# A nanobody at the surface of SINA-like 2

A valine on a loop of the target sat where the nanobody's framework met its binding loops, and that is a good place to start looking. The target was the E3 ubiquitin-protein ligase SINA-like 2, from Brassicaceae. Every structure here was predicted, and every verdict on binding was computed from those structures rather than measured.

The target sequence: MRNKCPACTLPIGNYRSRIMERVVTAVVVPCPNAKHGCKEKFSYGKELAHEKKCAFAPCYCPARNCNYSGVYKDLYSHYDVKHRVTSDNFSCGYPHNACVSVREGLLVLEEYRDGPLVVVQSFKEPQGVCVSVNCIAPSAPGVVKYSYELSYSRGGNNMTFGSGEMNRIRKVSFETPEKDFMLIPYYHQGEVNVLKVLNICIRRVVEEEAEEEEEEHEDEEEEDEDED

The starting nanobody: EVQLVESGGGLVQAGGSLRLSCAASGRTSDILIVGWFRQAPGKERTFVARIYWEVDFTYYADSVKGRFTISRDNAKNTVYLQMNSLKPEDTAIYYCAAVPEKDYVDGPAYWGQGTQVTVSS

Co-folded model of the target and the binder:
Amino acid sequence: MRNKCPACTLPIGNYRSRIMERVVTAVVVPCPNAKHGCKEKFSYGKELAHEKKCAFAPCYCPARNCNYSGVYKDLYSHYDVKHRVTSDNFSCGYPHNACVSVREGLLVLEEYRDGPLVVVQSFKEPQGVCVSVNCIAPSAPGVVKYSYELSYSRGGNNMTFGSGEMNRIRKVSFETPEKDFMLIPYYHQGEVNVLKVLNICIRRVVEEEAEEEEEEHEDEEEEDEDED
Amino acid sequence: EVQLVESGGGLVQAGGSLRLSCAASGRTSDILIVGWFRQAPGKERTFVARIYWEVDFTYYADSVKGRFTISRDNAKNTVYLQMNSLKPEDTAIYYCAAVPEKDYVDGPAYWGQGTQVTVSS
């Protein structure tokens, strides 16, 4: 028979073990991402569950030879300053025509004011070109969610792929995805190194809190756009 | 390696036009994108326009849409920036830059020396 305390699951024969478990759960520790600005504090051991869902988890620049990492909002500013030539702006709800390389192609889309970076990637495969769309942000409460519709047209034919929730990733992968991509067969493409007439429409997924913030931000965006 | 030489800058009155040229030489087969950037005095260099080398697909900064046109002459390995309806705010040094196909997400690897554009009132 184990030496267990009737009031807990620990062995009775070790008061230090029982007391140490109580002390450990009473200890409050900061989020592992406190260095990035997270001010949340948790009971010891619970900070790891939060880390996976923290809005301050570091995100990584999608440029291959760039070592930048930071909070996803700072990554937006970094990319806009350092890598502008490979990024386009978009407005939610409006179609955007994009062009991306057929080989290891990557195009960044930036929502006009701010937001997580959206990344369109192409992967050349034996059966065709796979096109994926992801946003660079943690899967955390309060971080924007996107939906999108991606289409490709050539020679009078049209292909469409839609997603109700764009994947949120912290770092791009350069390996062909196993799911959540549009396959464009080679007989629908010309003999060029870029995909032309790739069209994407991105929308924010509407939630009650997001709708209130969206209304406030729309008023501010219209003021800022008049200055351009 | 690729070398870029800009030309066509100068002084022009507001509402006028200029055409900038960017002549590319060297291993131009490695180029995926050519872009124009500008830097006003005391400001950071900012994006103006880009064109893909293999297709006539262009993208413009909002501040120049409808006024500027980027184009390419395949026979001359030259990219042009036609600037119409110029404003004093367009005054800057204009730089041509090339993005190689390899590692293109790193941005421009080759830069020209720049050409001055001055728009007077």

Numbering ran sequentially along each chain, without an antibody scheme. Our valine was target Val85, surrounded by binder Phe37, Phe47, Val99 and Pro108. CDR2 lay along neighbouring target strands, while CDR3 reached target Arg64 and Leu106. Each mutant was compared with the best design so far, the baseline, and replacements always refer to the binder.

## Arg50 to Asp, Glu101 to Gln

The short version for Arg50 to Asp with Glu101 to Gln: likely much worse binding. Arg50 had hydrogen-bonded to the backbone of target Val85 and Ser87 and formed a salt bridge with Asp88, while Glu101 had paired with target Arg103. The mutant could not be placed reliably. Both charge pairs were removed, and Asp50 would plausibly repel target Asp88.

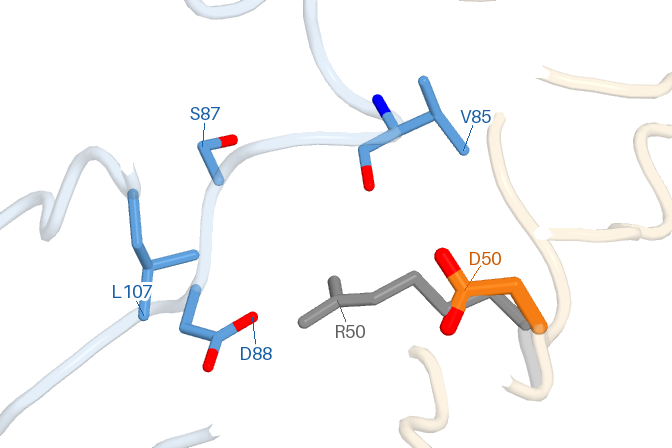
Arg50 to Asp, overlaid on the earlier pose near target Val85, Ser87 and Asp88, with the old side chain gray, the new orange and target residues blue. Throughout, dashed lines are the polar contacts of just the one model drawn; a bond that most other predictions lack is treated as absent in the text.

## Glu54 to Lys, Val55 to Trp, Tyr59 to Asn

With Glu54 to Lys, Val55 to Trp and Tyr59 to Asn, predicted binding deteriorated. Position 54 hardly engaged either way, and Trp55 traded target Val194 for Cys99 and Lys196. Tyr59 had rested against target Asp88 and bonded to the Asn89 backbone, whereas the shorter Asn59 bonded to the Ser87 backbone. Losing the ring may have contributed.

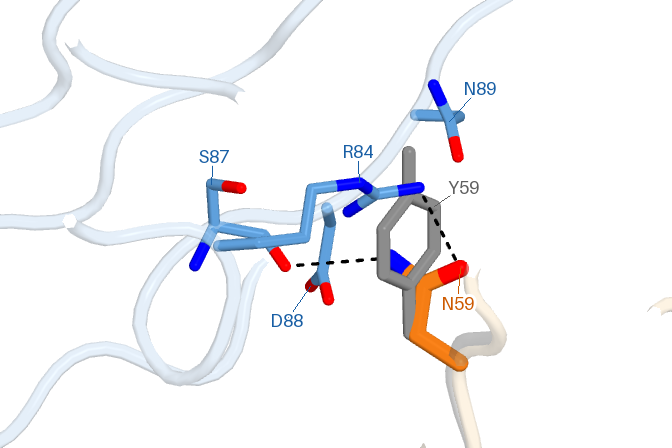
Tyr59 to Asn near target Ser87, Asp88 and Asn89, with the old binder overlaid on the new pose.

## Phe57 to Arg, Gly107 to His

Introducing Phe57 to Arg and Gly107 to His severely impaired predicted binding, leaving no trustworthy arrangement of the complex. Phe57 had covered target Asn97, Ala98 and Cys99, a stretch that probably suited a flat ring better than a flexible charge. Gly107 had only grazed target Val85, but histidine could have crowded the loop.

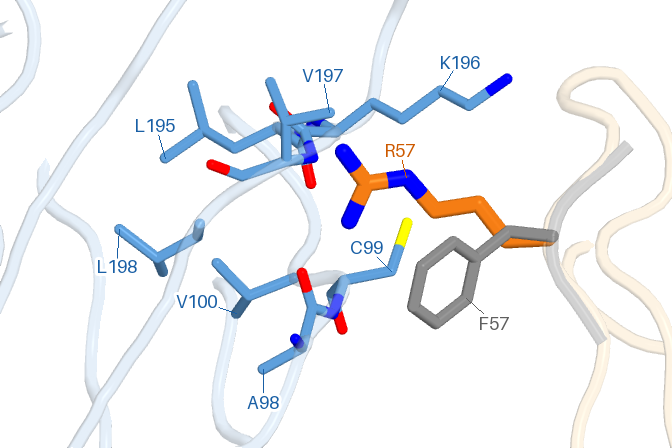
Phe57 to Arg, overlaid on the earlier pose near target Ala98, Cys99 and Lys196.

## Arg50 to Asn, Tyr52 to Arg, Tyr104 to Val

In the mutant combining Arg50 to Asn, Tyr52 to Arg and Tyr104 to Val, the modelled interaction was greatly weakened, and its pose was uncertain. Besides Arg50's salt bridge, it gave up Tyr52's ring against target Cys99 and Val194 and Tyr104's against target Gly105 and Leu106. The blame could not be divided.

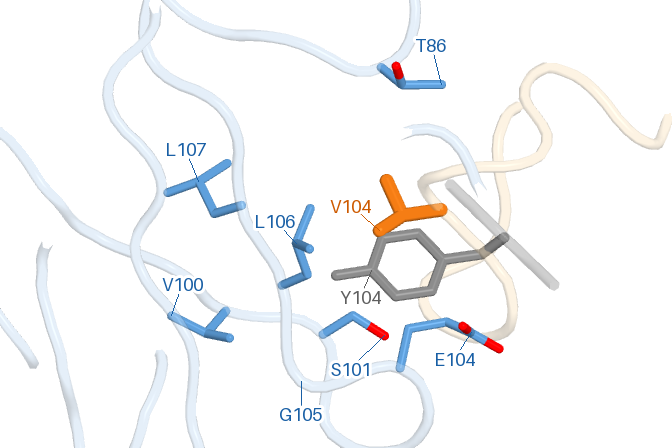
Tyr104 to Val near target Thr86, Gly105 and Leu106.

## Tyr52 to Ile, Glu54 to Trp

When Tyr52 to Ile and Glu54 to Trp entered the baseline, predicted binding was weakened. Ile52 still touched target Cys99, but lost tyrosine's backbone hydrogen bond there and its reach to Val194. Trp54 found no lasting partner. Position 52 seemed to need more reach than isoleucine offered.

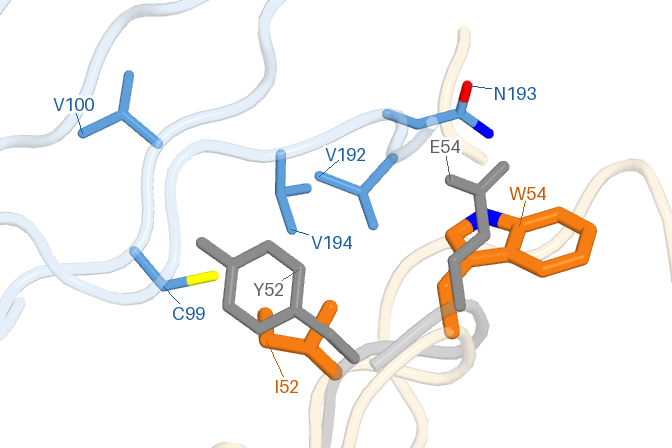
Tyr52 to Ile and Glu54 to Trp near target Cys99, Asn193 and Val194.

## Leu32 to Asn, Tyr104 to Trp, Asp106 to Gly

The short version for Leu32 to Asn, Tyr104 to Trp and Asp106 to Gly: likely no change. Position 32 stayed clear of the target. Trp104 kept target Gly105 and Leu106, added Leu107, and moved its backbone bond from Leu106 to Glu104. Gly106 surrendered aspartate's hydrogen bonds to target Arg64 and Asn65. A gain may have offset a loss, and the starting design remained the baseline.

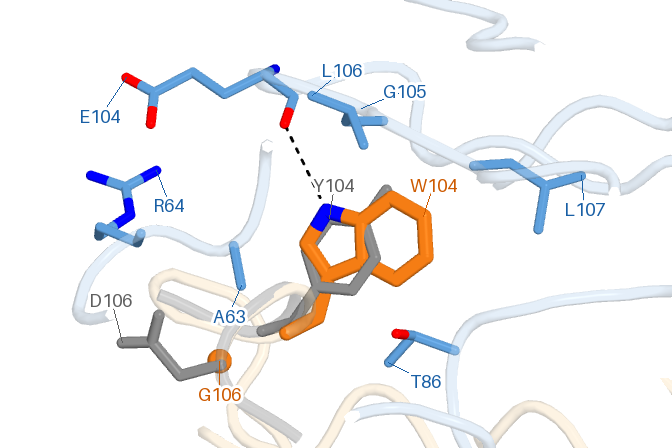
Tyr104 to Trp and Asp106 to Gly near target Arg64, Glu104, Leu106 and Leu107.

## Ile33 to Phe, Val105 to Ala

With Ile33 to Phe and Val105 to Ala, predicted binding improved. Ile33 had merely brushed target Val85, but Phe33 settled against Val85 and Thr86. Ala105 kept target Ala63, let go of Leu106, and bonded through its own backbone to His83. Perhaps the ring filled a gap while the smaller residue let CDR3 settle. Both replacements were carried forward.

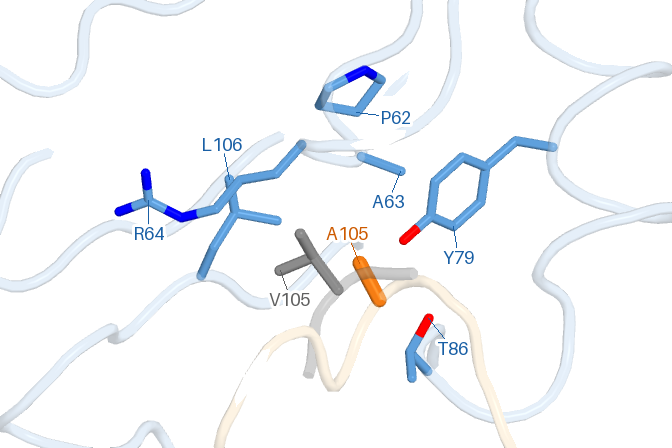
Val105 to Ala near target Ala63, Arg64 and Leu106.

## Tyr52 to Trp, Glu54 to Ser, Tyr104 to Gly

Introducing Tyr52 to Trp, Glu54 to Ser and Tyr104 to Gly improved predicted binding. Trp52 gave up the backbone bond to target Cys99 but spread across Cys99, Val100 and Val194, a nonpolar patch apparently suited to a broad ring. Ser54 only skimmed target Val194. Gly104 lost tyrosine's hold on target Glu104 and Leu106, so any benefit there was not evident from the contacts. All three joined the baseline.

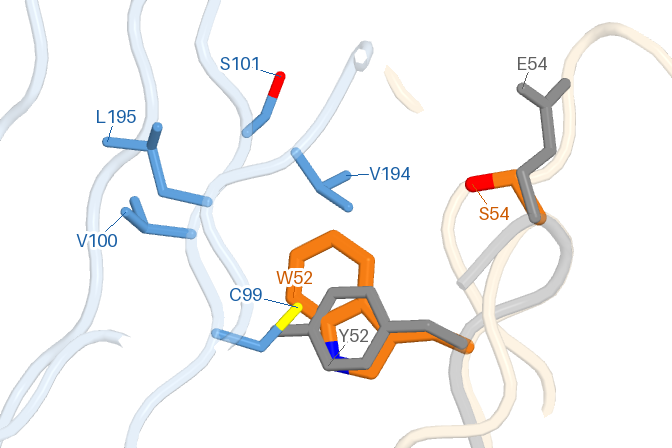
Tyr52 to Trp and Glu54 to Ser near target Cys99, Val100 and Val194.

## Phe57 to Ile, Gly104 to Tyr

In the mutant with Phe57 to Ile and Gly104 to Tyr, the modelled interaction was sharply weakened. Ile57 retained target Cys99 and Lys196 but abandoned Asn97 and Ala98. Tyr104 regained target Thr86 and Leu106, so suspicion fell on the missing ring at 57, although binder Asp62 also lost target Tyr112.

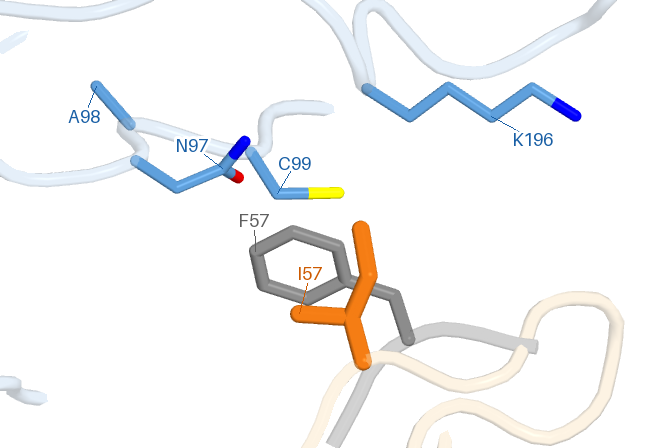
Phe57 to Ile near target Asn97, Ala98, Cys99 and Lys196.

## Arg50 to Val, Tyr59 to Leu

When Arg50 to Val and Tyr59 to Leu entered the baseline, predicted binding was far weaker, with no dependable pose. Both original side chains had engaged target Asp88 and hydrogen-bonded to nearby backbone. Valine and leucine side chains could make no such bonds, presumably leaving that polar stretch unsatisfied.

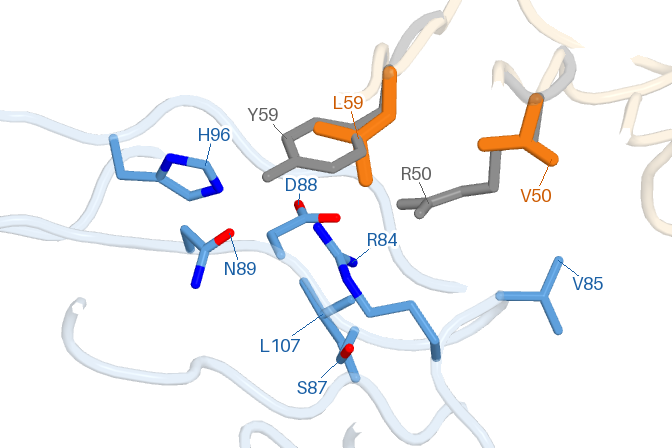
Arg50 to Val and Tyr59 to Leu, overlaid on the earlier pose near target Ser87, Asp88 and Asn89.

## Phe33 to Tyr, Ala105 to Leu

The short version for Phe33 to Tyr with Ala105 to Leu: likely worse binding. Tyr33 loosened phenylalanine's fit against target Val85 and Thr86. Leu105 reached target Leu106 but lost Ala63 and the bond to His83. Binder Arg50 also lost its bond to target Ser87, suggesting that added bulk had disturbed the fit.

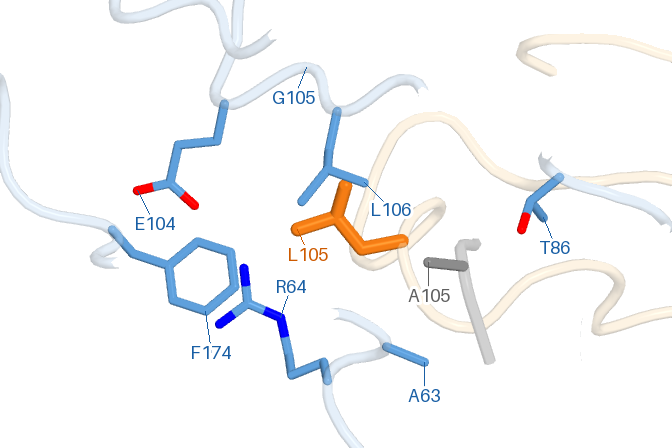
Ala105 to Leu near target Ala63, Arg64 and Leu106.

## Phe57 to Tyr, Asp106 to Gly

With Phe57 to Tyr and Asp106 to Gly, predicted binding deteriorated. Tyr57 lost target Lys196 but still covered Asn97 through Cys99, adding hydrogen bonds to Asp88 and the Asn97 backbone. Gly106 again forfeited target Asn65, and binder Ala105 lost target His83. Removing the aspartate may have been costly here, with no Trp104 to compensate.

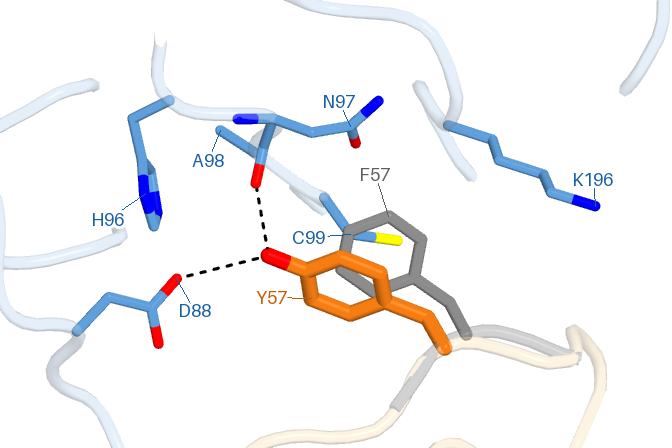
Phe57 to Tyr near target Asp88, Asn97, Ala98 and Cys99.

## Gly104 to Tyr, Pro108 to Leu

Introducing Gly104 to Tyr and Pro108 to Leu improved predicted binding. Where glycine had scarcely met the target, Tyr104 lay across Thr86, Ser101, Gly105 and Leu106. Leu108 touched target Val85 more lightly than proline had, but may have freed the loop, since binder Lys102 gained a backbone bond to target Arg64. Both were kept, and Tyr104's presence here strengthened the case against Ile57.

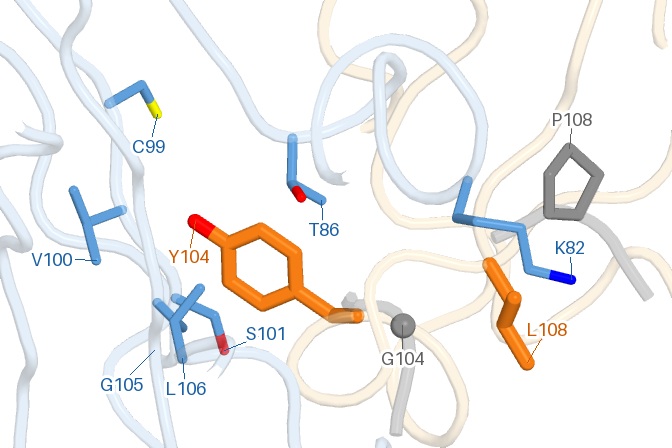
Gly104 to Tyr and Pro108 to Leu near target Lys82, Thr86, Ser101 and Leu106.

## Tyr59 to Gly, Leu108 to Ile

In the mutant with Tyr59 to Gly and Leu108 to Ile, the modelled interaction was weakened. Gly59 lost tyrosine's contacts with target Asp88, Asn89 and His96. Ile108 lost leucine's faint contacts, and CDR3 backbone bonds to target Arg64 and His83 disappeared. Either replacement could have been responsible.

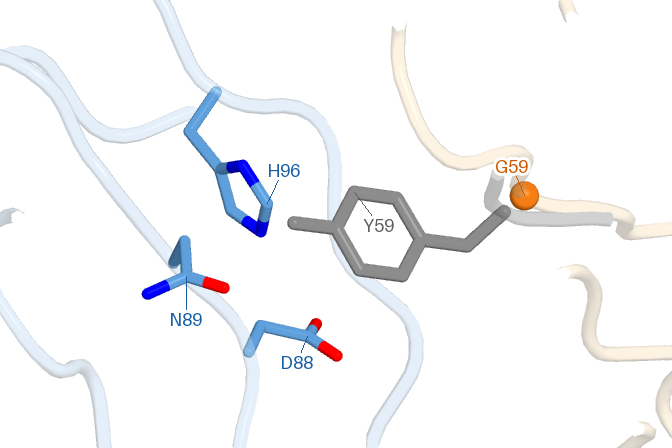
Tyr59 to Gly near target Asp88, Asn89 and His96.

## The resulting nanobody

The best design was the mutant that introduced Gly104 to Tyr and Pro108 to Leu: EVQLVESGGGLVQAGGSLRLSCAASGRTSDILFVGWFRQAPGKERTFVARIWWSVDFTYYADSVKGRFTISRDNAKNTVYLQMNSLKPEDTAIYYCAAVPEKDYADGLAYWGQGTQVTVSS

It differed from the start by Ile33 to Phe, Tyr52 to Trp, Glu54 to Ser, Val105 to Ala and Pro108 to Leu. Its interface was confidently modelled, and its predicted binding was far better.

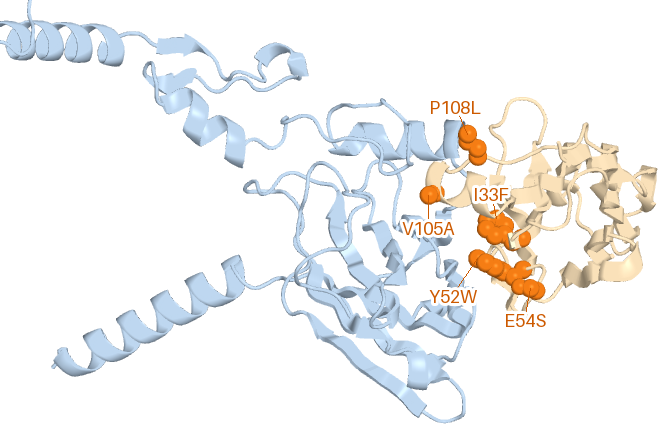
The final complex, with the target pale blue, the binder pale orange and side chains that differ from the start as orange spheres.

## What this target wanted

Replacements always came in groups, so these preferences were inferences. The predictions favored nonpolar cover for target Val85, supplied by binder Phe33, Phe37, Val99, Ala109 and Trp111. Beside it, they favored Arg50 and Tyr59, offering charge and hydrogen bonds to target Asp88 and the nearby backbone. Along the target strands they favored rings: Trp52 over Cys99, Val100 and Val194, and Phe57 over Asn97 through Cys99.

In CDR3, the predictions favored a small Ala105, Leu108, and Asp106, which finally paired with target Arg64 and bonded to Asn65. Tyr104 covered target Leu106, although a successful mutant had done without it.

The things to avoid were replacing Arg50, taking the rings from binder positions 52, 57 or 59, and adding bulk at 105. Every mutant that did so was predicted to bind worse.